# Designing an antibody Fv against a DUF6881 domain-containing protein

The target is a DUF6881 domain-containing protein from Actinomycetes: MEYIRVDWIHELEDEPVTYLSEIGEGRYEIRKVQIFRDGRTEWADAEHETATVGLSEIPFLSLEEIDSQSEFVSSLISAEDFEQAWIRARES

The starting Fv, with each chain numbered sequentially: VH: EVQLQESGPGLVKPGGSLSLSCAASGFTFSRRGMSWVRQTPERGLEWVAYIGKRGLTTYAPSTVKGRFTVSRDNAKNTLYLQMNSLTSEDTAVYYCAAKADTPFLPLYYWGQGTLVTVSS VL: DIQMTQSPASLSASVGDRVTITCRASENIYKDLAWYQQKPGKSPKLLVYNAAFLNEGVPSRFSGSGSGTDFSLTISSLQPEDFATYYCQHHDSATYTFGSGTKLEIK

The two are predicted to dock like this:
């Protein structure tokens, strides 16, 4: 399991500014949290996807591939940090 | 299987108006940013408009004069382009295109294109 | 607005040749550049994203390079299916600019 944070640098009002992803076999996403500028969150897993949030249908890009883009900054996070964010997203 | 299918009347007189649609299937349309891109032999590919999954729109500078409007109906899995005040320079093949379900990739899926001819 | 200057406009080459197509941006675009391939009568297909990363299923004979303002797409050994038109594209999250295209023809 790999846990990835991606910060998205933009001025759009209604797109997430942070993605938190739990990455499993084949680099497929198994859980996701999206965090908006106002602190609102959306989340997804294999059994919960909505019109606005869902798991990636392709393998997750490497940190190098994401960081090559001017709008994104990626980092690894701990499983504990991901789990805390997951619990908070589910409770909101 | 992902499919994007453009449709529209195809022929219009100068000064006229025309609406294109693009029906999407095989993916979750509501989670994808969508674009219109047009093409002529002389100019190649030219991006026209973008609409984000939540309705934010952007336009190529040449369309900023209010002639074209992109919209979407997520309930019908359909992207639209309203084109007004058309000239012969708007004659082109019009593609709809979709981003992948991640913001990290550019236009990933493309329709087959539909020809718009602006002629007397 | 950013302008993308693509060269050459057309190129004749033989199967087995090494070919390089270039794209220049009017200002620094970092690595925010994609390459598309379009065969006659077909829609474009994404080949390269973020200047150098191959899309899934793209043969390893294709490579992209560059950053800042100068970018290239190289095909190391042309195959018959590679004769097509190639477009570079600057992109961000909501806007796009294409180059004028390079038509690669069989010699």
């Amino acid at each position: 399991m790999e846990y990835i944070r991606v910060d998205w640098i933009h001025e759009l009002e209604d797109e997430p500014v942070t993605y938190l992803s739990e990455i499993g076999e084949g680099r497929y996403e198994i859980r996701k949290v999206q965090i908006f500028r106002d602190g609102r969150t959306e989340w997804a897993d294999a059994e919960h996807e909505t019109a606005t949030v869902g798991l990636s249908e392709i393998p997750f890009l490497s940190l190098e591939e994401i960081d090559s883009q001017s709008e994104f900054v990626s980092s690894l996070i701990s499983a504990e940090d991901f789990e805390q964010a997951w619990i908070r997203a589910r409770e909101s | 299987e992902v499919q994007l299918q453009e449709s529209g009347p195809g022929l219009v007189k100068p000064g006229g108006s025309l609406s294109l649609s693009c029906a999407a299937s095989g993916f979750t349309f509501s989670r994808r940013g969508m674009s219109w891109v047009r093409q002529t032999p002389e100019r190649g590919l030219e991006w026209v408009a973008y609409i984000g999954k939540r309705g934010l729109t952007t336009y190529a500078p040449s369309t900023v004069k209010g002639r074209f409007t992109v919209s979407r109906d997520n309930a019908k899995n359909t992207l639209y382009l309203q084109m007004n005040s058309l000239t012969s320079e708007d004659t082109a093949v019009y593609y709809c295109a979709a981003k992948a379900d991640t913001p990290f990739l550019p236009l990933y899926y493309w329709g087959q294109g539909t020809l718009v001819t602006v002629s007397s | 607005d950013i302008q993308m200057t693509q060269s050459p406009a057309s190129l004749s080459a033989s199967v087995g040749d090494r070919v390089t197509i270039t794209c220049r941006a009017s200002e620094n675009i970092y690595k925010d550049l994609a390459w598309y391939q379009q065969k006659p009568g077909k829609s474009p297909k994404l080949l390269v994203y973020n200047a150098a990363f191959l899309n899934e299923g793209v043969p390893s004979r294709f490579s992209g390079s560059g950053s800042g303002t100068d970018f290239s797409l190289t095909i190391s050994s042309l195959q018959p299916e590679d004769f097509a038109t190639y477009y570079c594209q600057h992109h961000d999250s909501a806007t796009y600019t294409f180059g004028s295209g390079t038509k690669l023809e069989i010699k």

All structures and outcomes here are model predictions, and none is an experimental result.

## Round 1: heavy Pro103Ile

Problem: What happens when heavy Pro103, in CDR-H3, becomes a branched isoleucine?

Solution: Predicted binding is unchanged. Isoleucine rests against target Trp8, Tyr19 and Phe72 just as proline does, so these aromatic rings seem to accept either aliphatic side chain. Proline stays.

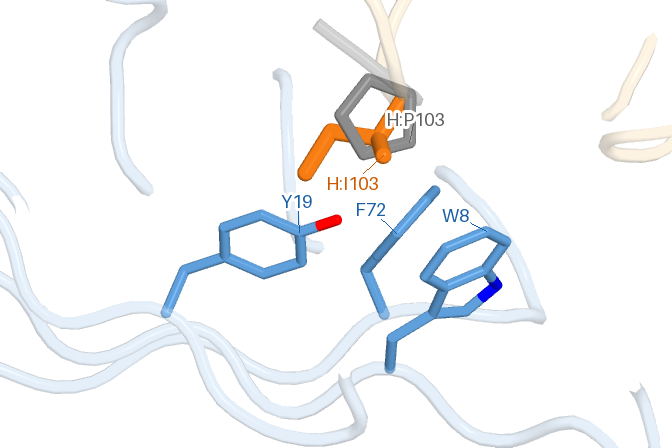
Heavy Pro103Ile with target Trp8, Tyr19 and Phe72, showing the old side chain in gray, the new one in orange and the target residues in blue. Throughout, dashed lines are the polar contacts of just the one model drawn; the discussion ignores those that don't recur across predictions.

## Round 2: light Phe53Tyr

Problem: Does adding a hydroxyl to light Phe53, in CDR-L2, make a difference?

Solution: The calculation has no clear preference. Phenylalanine lies against target Glu64 and Glu65 on a helix, whereas tyrosine touches only Glu65 and gains no hydrogen bond. The substitution is set aside.

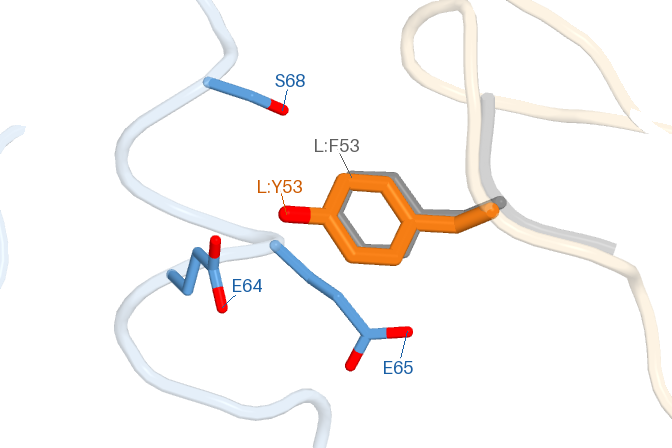
Light Phe53Tyr near target Glu64, Glu65 and Ser68.

## Round 3: light Asp32Thr

Problem: How does the design fare with threonine replacing light Asp32 in CDR-L1?

Solution: Predicted binding is reduced. Aspartate hydrogen-bonds to target Ser70, including its backbone, while threonine merely leans on target Gln69. Its hydroxyl probably cannot reach as far, and aspartate is retained.

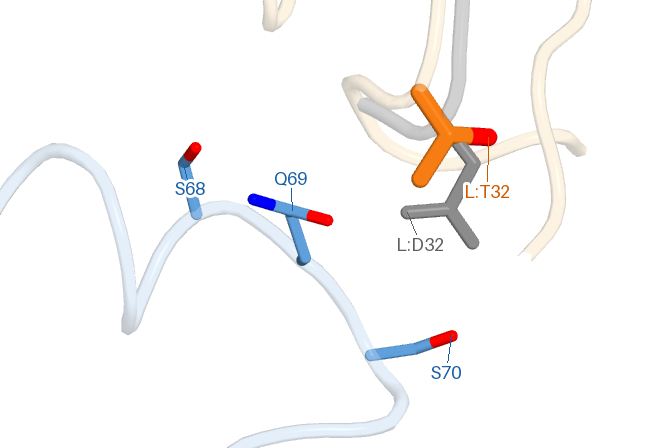
Light Asp32Thr beside target Ser68, Gln69 and Ser70.

## Round 4: light Asp32Asn

Problem: What if light Asp32 becomes asparagine instead?

Solution: Predicted binding is improved. Asparagine preserves the hydrogen bonds to target Ser70 and adds one to target Glu71. Elsewhere, light Ser93 gains a hydrogen bond to target Trp8, and heavy Arg31 loses its salt bridge to target Glu57.

Like threonine, asparagine removes a negative charge near an acidic surface, but it also retains aspartate's shape, which may explain their different outcomes. Light Asn32 joins the best design so far.

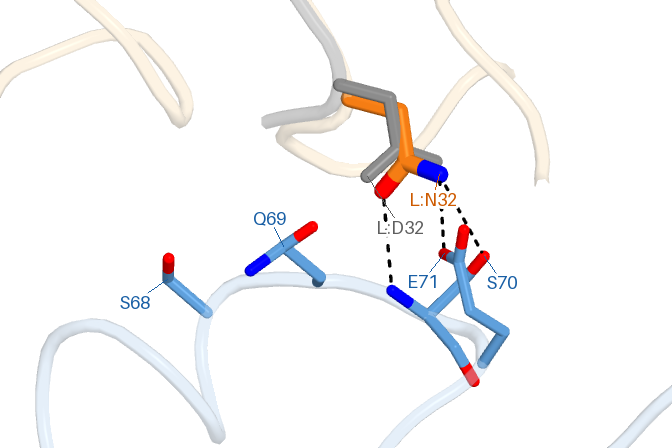
Light Asp32Asn with target Ser68, Gln69, Ser70 and Glu71.

## Round 5: heavy Leu105Lys

Problem: What does a positive charge do in place of heavy Leu105 in CDR-H3?

Solution: The calculation disfavors it. Lysine touches target Leu61, as leucine does, but finds no acidic partner. The likely cost is a charge beside a nonpolar surface, even though heavy Arg31 recovers its salt bridge to target Glu57. Leucine stays.

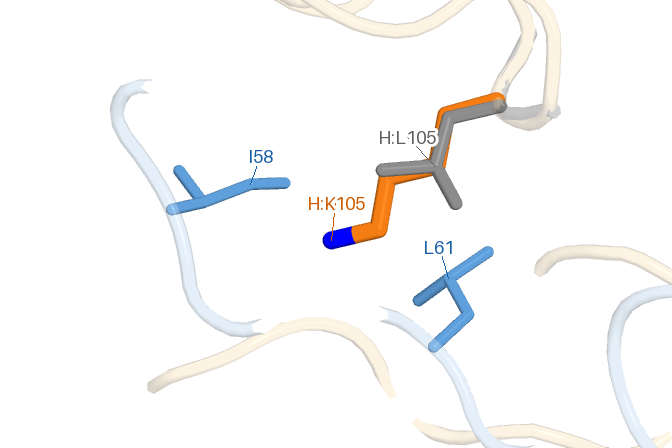
Heavy Leu105Lys near target Ile58 and Leu61.

## Round 6: light Phe53Tyr

Problem: How does light Phe53Tyr behave now that light Asn32 is present?

Solution: This time it is predicted to weaken binding. Tyrosine again keeps target Glu65 and lets go of Glu64. Heavy Phe104 gains contact with target Leu61, but light Asn32 loses a hydrogen bond to target Ser70, and heavy Arg54 loses a salt bridge to target Glu15. The local change matches round 2, so these more distant losses may account for the difference. Phenylalanine remains.

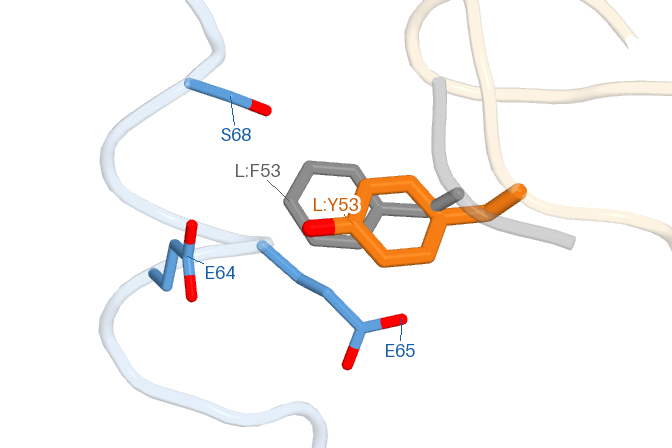
Light Phe53Tyr alongside target Glu64, Glu65 and Ser68.

## Round 7: heavy Pro103Phe

Problem: What follows from putting an aromatic ring at heavy Pro103?

Solution: Predicted binding is greatly improved. Phenylalanine keeps target Tyr19 and Phe72, leaves Trp8, and reaches Val6, Phe60 and Ile66, while its backbone hydrogen-bonds to target Gln69. It takes over the Val6 and Phe60 contacts from heavy Phe104, suggesting that the loop reseats itself. A large ring appears to fill this hydrophobic pocket in a way that proline and isoleucine do not.

Around target Glu57, heavy Thr28 gains a backbone hydrogen bond, heavy Arg31 regains its salt bridge, and the like-charged heavy Asp101 is no longer close. Heavy Phe103 is carried forward.

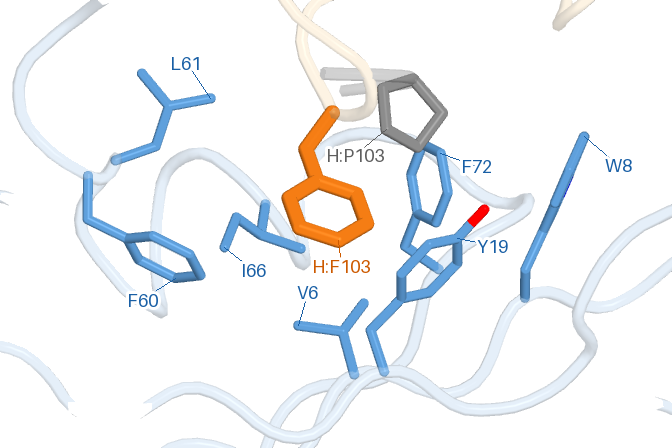
Heavy Pro103Phe among target Val6, Trp8, Tyr19, Phe60, Leu61, Ile66 and Phe72.

## Round 8: light Ser93Phe

Problem: What is the effect of phenylalanine at light Ser93 in CDR-L3?

Solution: Predicted binding stays about level. The ring keeps contact with target Trp8 and adds Leu12. The backbone hydrogen bond to target Glu71 survives, but the one from serine's side chain goes, so the gain and loss may cancel. Serine is kept.

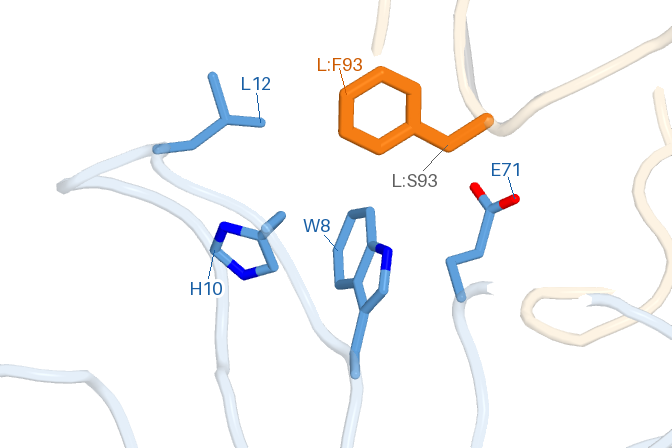
Light Ser93Phe with target Trp8, His10, Leu12 and Glu71.

## Round 9: heavy Arg32Gln

Problem: Does it matter if heavy Arg32, in CDR-H1, becomes a neutral glutamine?

Solution: The substitution leaves predicted binding essentially unchanged. Arginine forms a salt bridge with target Glu57, while glutamine makes no lasting contact. The bridge may be worth little because heavy Arg31 also pairs with that glutamate. Arginine stays.

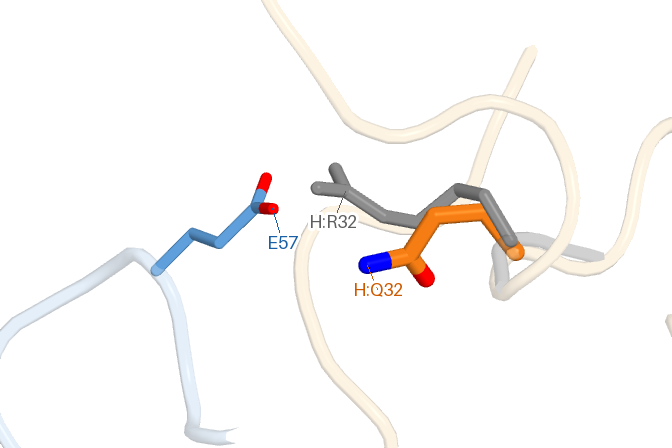
Heavy Arg32Gln and target Glu57.

## Round 10: heavy Phe103Tyr

Problem: How does the calculation respond to a hydroxyl on heavy Phe103?

Solution: Tyrosine is disfavored. It touches the same target residues, Val6, Tyr19, Phe60, Ile66 and Phe72, and keeps the backbone hydrogen bond to Gln69. Apart from heavy Arg31 losing touch with target Thr52, the contacts offer no explanation. Burying a hydroxyl without a partner is a plausible cost, and phenylalanine is retained.

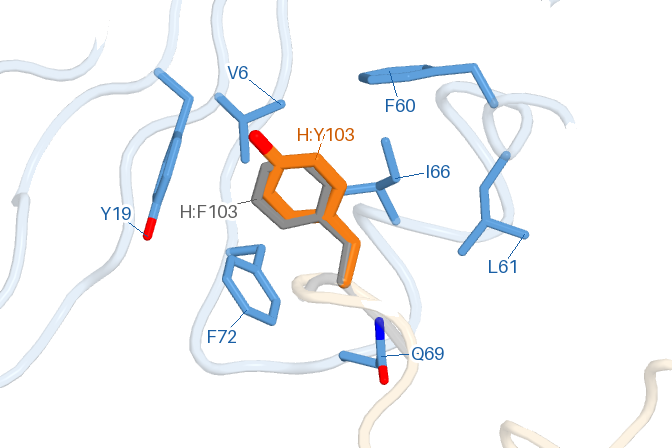
Heavy Phe103Tyr among target Val6, Tyr19, Phe60, Leu61, Ile66, Gln69 and Phe72.

## Round 11: heavy Lys53Gln

Problem: What happens when glutamine replaces heavy Lys53 in CDR-H2?

Solution: Predicted binding is much the same. Lysine only grazes target Glu15, Gln34 and Thr52, whereas glutamine hydrogen-bonds to the Thr52 backbone. That bond may simply repay the cost of shedding water. Lysine remains.

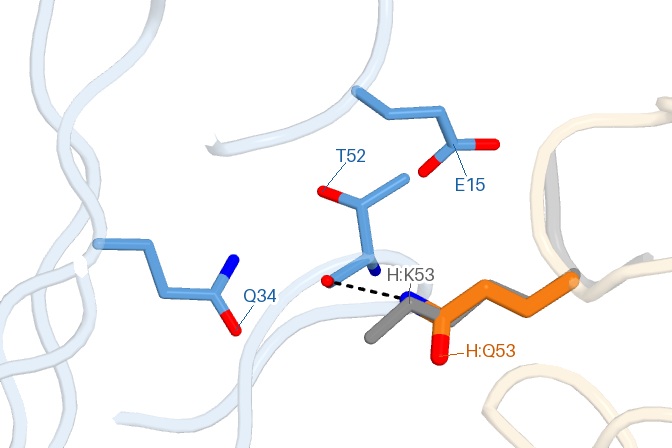
Heavy Lys53Gln near target Glu15, Gln34 and Thr52.

## Round 12: heavy Thr28His

Problem: How does histidine compare with heavy Thr28 in CDR-H1?

Solution: It is predicted to weaken binding. Both side chains hydrogen-bond to target Glu57, but only threonine also does so through its backbone. Heavy Arg54 slips off target Glu15, and light Tyr49 loses its packing against target Glu65. The bulkier ring may displace the backbone, and threonine stays.

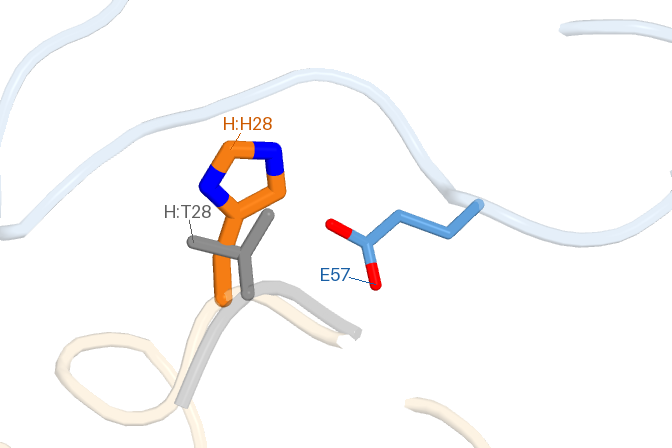
Heavy Thr28His beside target Glu57.

## Round 13: heavy Leu105His

Problem: What does histidine do at heavy Leu105?

Solution: Predicted binding is reduced. In the best design so far, leucine now lies against target Gln69 and Phe72, with a backbone hydrogen bond to Gln69. Histidine keeps that bond and the Phe72 contact but no longer packs against Gln69. It hydrogen-bonds to target Glu71, while light Ser93 loses its own bond to that residue. Together with the lysine result, this suggests a preference for a nonpolar side chain, so leucine is kept.

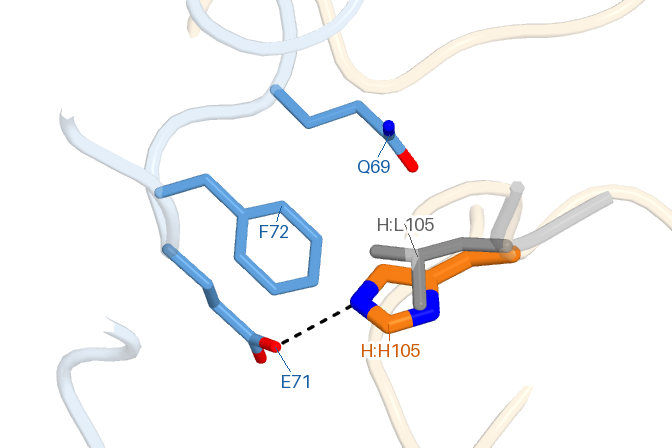
Heavy Leu105His with target Gln69, Glu71 and Phe72.

## Round 14: light Tyr30Asn

Problem: What comes of shrinking light Tyr30, in CDR-L1, to asparagine?

Solution: The calculation disfavors the substitution. Both residues touch target Ser70, so the contacts do not explain the result, although a broad ring may cover that loop more fully. Tyrosine stays.

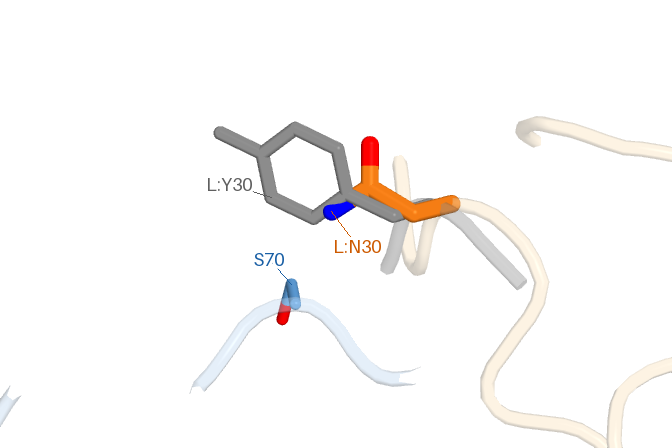
Light Tyr30Asn next to target Ser70.

## Round 15: heavy Arg31Glu

Problem: What does reversing the charge of heavy Arg31, in CDR-H1, do?

Solution: Predicted binding is about unchanged. Arginine forms salt bridges with target Glu49 and Glu57, hydrogen-bonds to the Thr50 backbone, and lies along Ala51 to Gly54. Glutamate touches only target Gly54, hydrogen-bonding to its backbone. Heavy Arg54 gains a salt bridge to target Asp14, but heavy Ser30 loses its hydrogen bond to target Ala51. The contacts do not explain why so much loss costs so little. Arginine is retained.

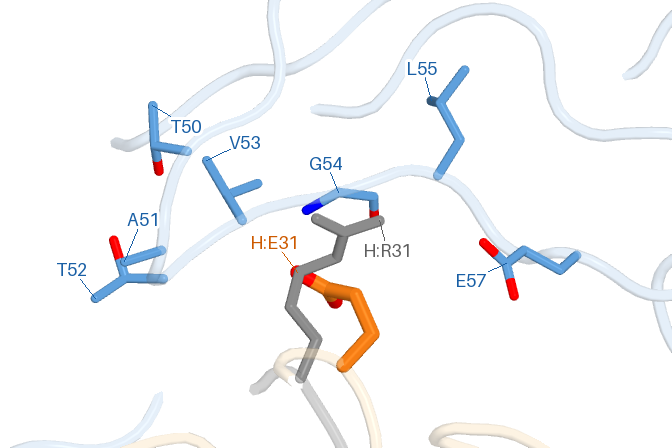
Heavy Arg31Glu along target Thr50 to Leu55 and Glu57.

## Round 16: light Asn50Lys

Problem: How does lysine fare in place of light Asn50 in CDR-L2?

Solution: Predicted binding is sharply reduced. Asparagine hydrogen-bonds to target Ser68 and the Glu65 backbone, and rests against Ser68 and Gln69. Lysine keeps the backbone bond and the packing, but loses the Ser68 bond and forms no salt bridge. Light Tyr49 also stops packing against target Glu65. A long, charged side chain probably crowds a site suited to a compact amide, and asparagine stays.

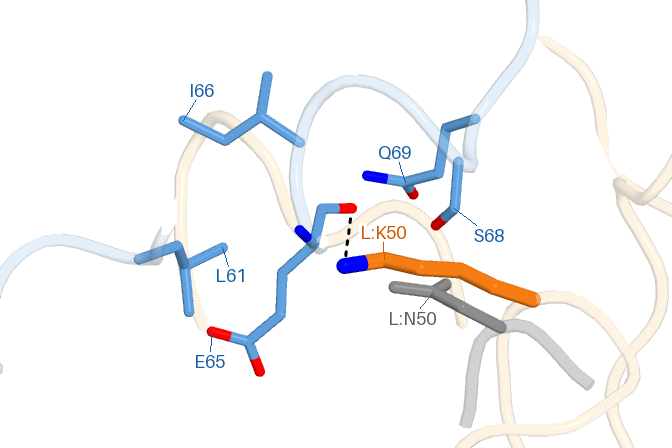
Light Asn50Lys with target Leu61, Glu65, Ile66, Ser68 and Gln69.

## Round 17: heavy Leu56Asp

Problem: What is the effect of aspartate at heavy Leu56 in CDR-H2?

Solution: It is predicted to strengthen binding. Leucine contacts target Leu12, while aspartate only brushes target Asp14, so the gain probably comes from its neighbors. Heavy Tyr59 takes over the Leu12 contact, and heavy Lys53 replaces heavy Arg54 in a salt bridge with target Glu15. Light Tyr49 loses its packing against target Glu65, evidently at an affordable cost. Heavy Asp56 is carried forward.

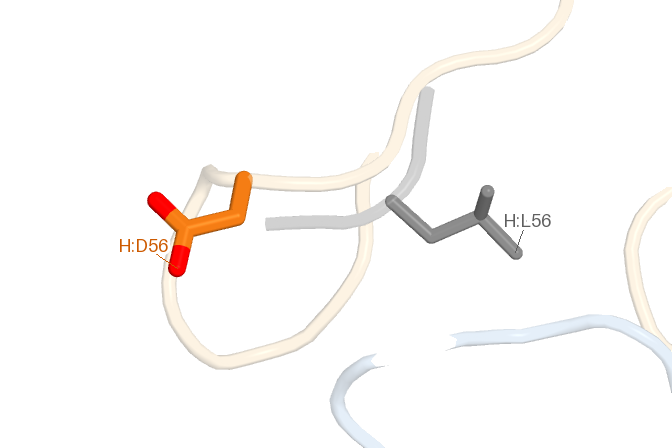
Heavy Leu56Asp, with the earlier binder overlaid on the new pose and no target residue near enough to draw.

## The best design overall

The best design combines light Asp32Asn, heavy Pro103Phe and heavy Leu56Asp. Its predicted binding is greatly improved over the start, and its interface is modelled with confidence.

Its sequence is: VH: EVQLQESGPGLVKPGGSLSLSCAASGFTFSRRGMSWVRQTPERGLEWVAYIGKRGDTTYAPSTVKGRFTVSRDNAKNTLYLQMNSLTSEDTAVYYCAAKADTFFLPLYYWGQGTLVTVSS VL: DIQMTQSPASLSASVGDRVTITCRASENIYKNLAWYQQKPGKSPKLLVYNAAFLNEGVPSRFSGSGSGTDFSLTISSLQPEDFATYYCQHHDSATYTFGSGTKLEIK

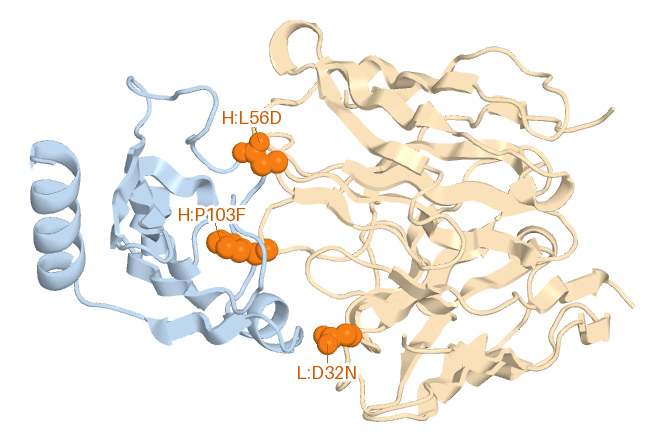
The whole final complex, with the target in pale blue, the binder in pale orange and side chains that differ from the start as orange spheres.

## What this target wants from a binder

The predictions most strongly favor phenylalanine at heavy 103, in the pocket formed by target Val6, Tyr19, Phe60, Ile66 and Phe72. Nearby, they prefer a nonpolar leucine at heavy 105.

Along target Glu64 to Glu71, they favor compact, neutral amides at light 32 and 50, hydrogen-bonding to target Ser70 and to Glu65 and Ser68, respectively. Tyrosine at light 30 and phenylalanine at light 53 flank these bonds. In the heavy chain, threonine at 28 suits target Glu57, and aspartate at 56 is favored, apparently through the contacts its neighbors make.

The calculations argue against lysine at light 50, a hydroxyl on the heavy 103 ring, lysine or histidine at heavy 105, histidine at heavy 28, threonine at light 32 and asparagine at light 30. Although the target is acidic, neither added lysine helps predicted binding, and replacing heavy Arg31 or Arg32 makes little difference. The predictions favor hydrophobic fit and well-placed hydrogen bonds over charge alone.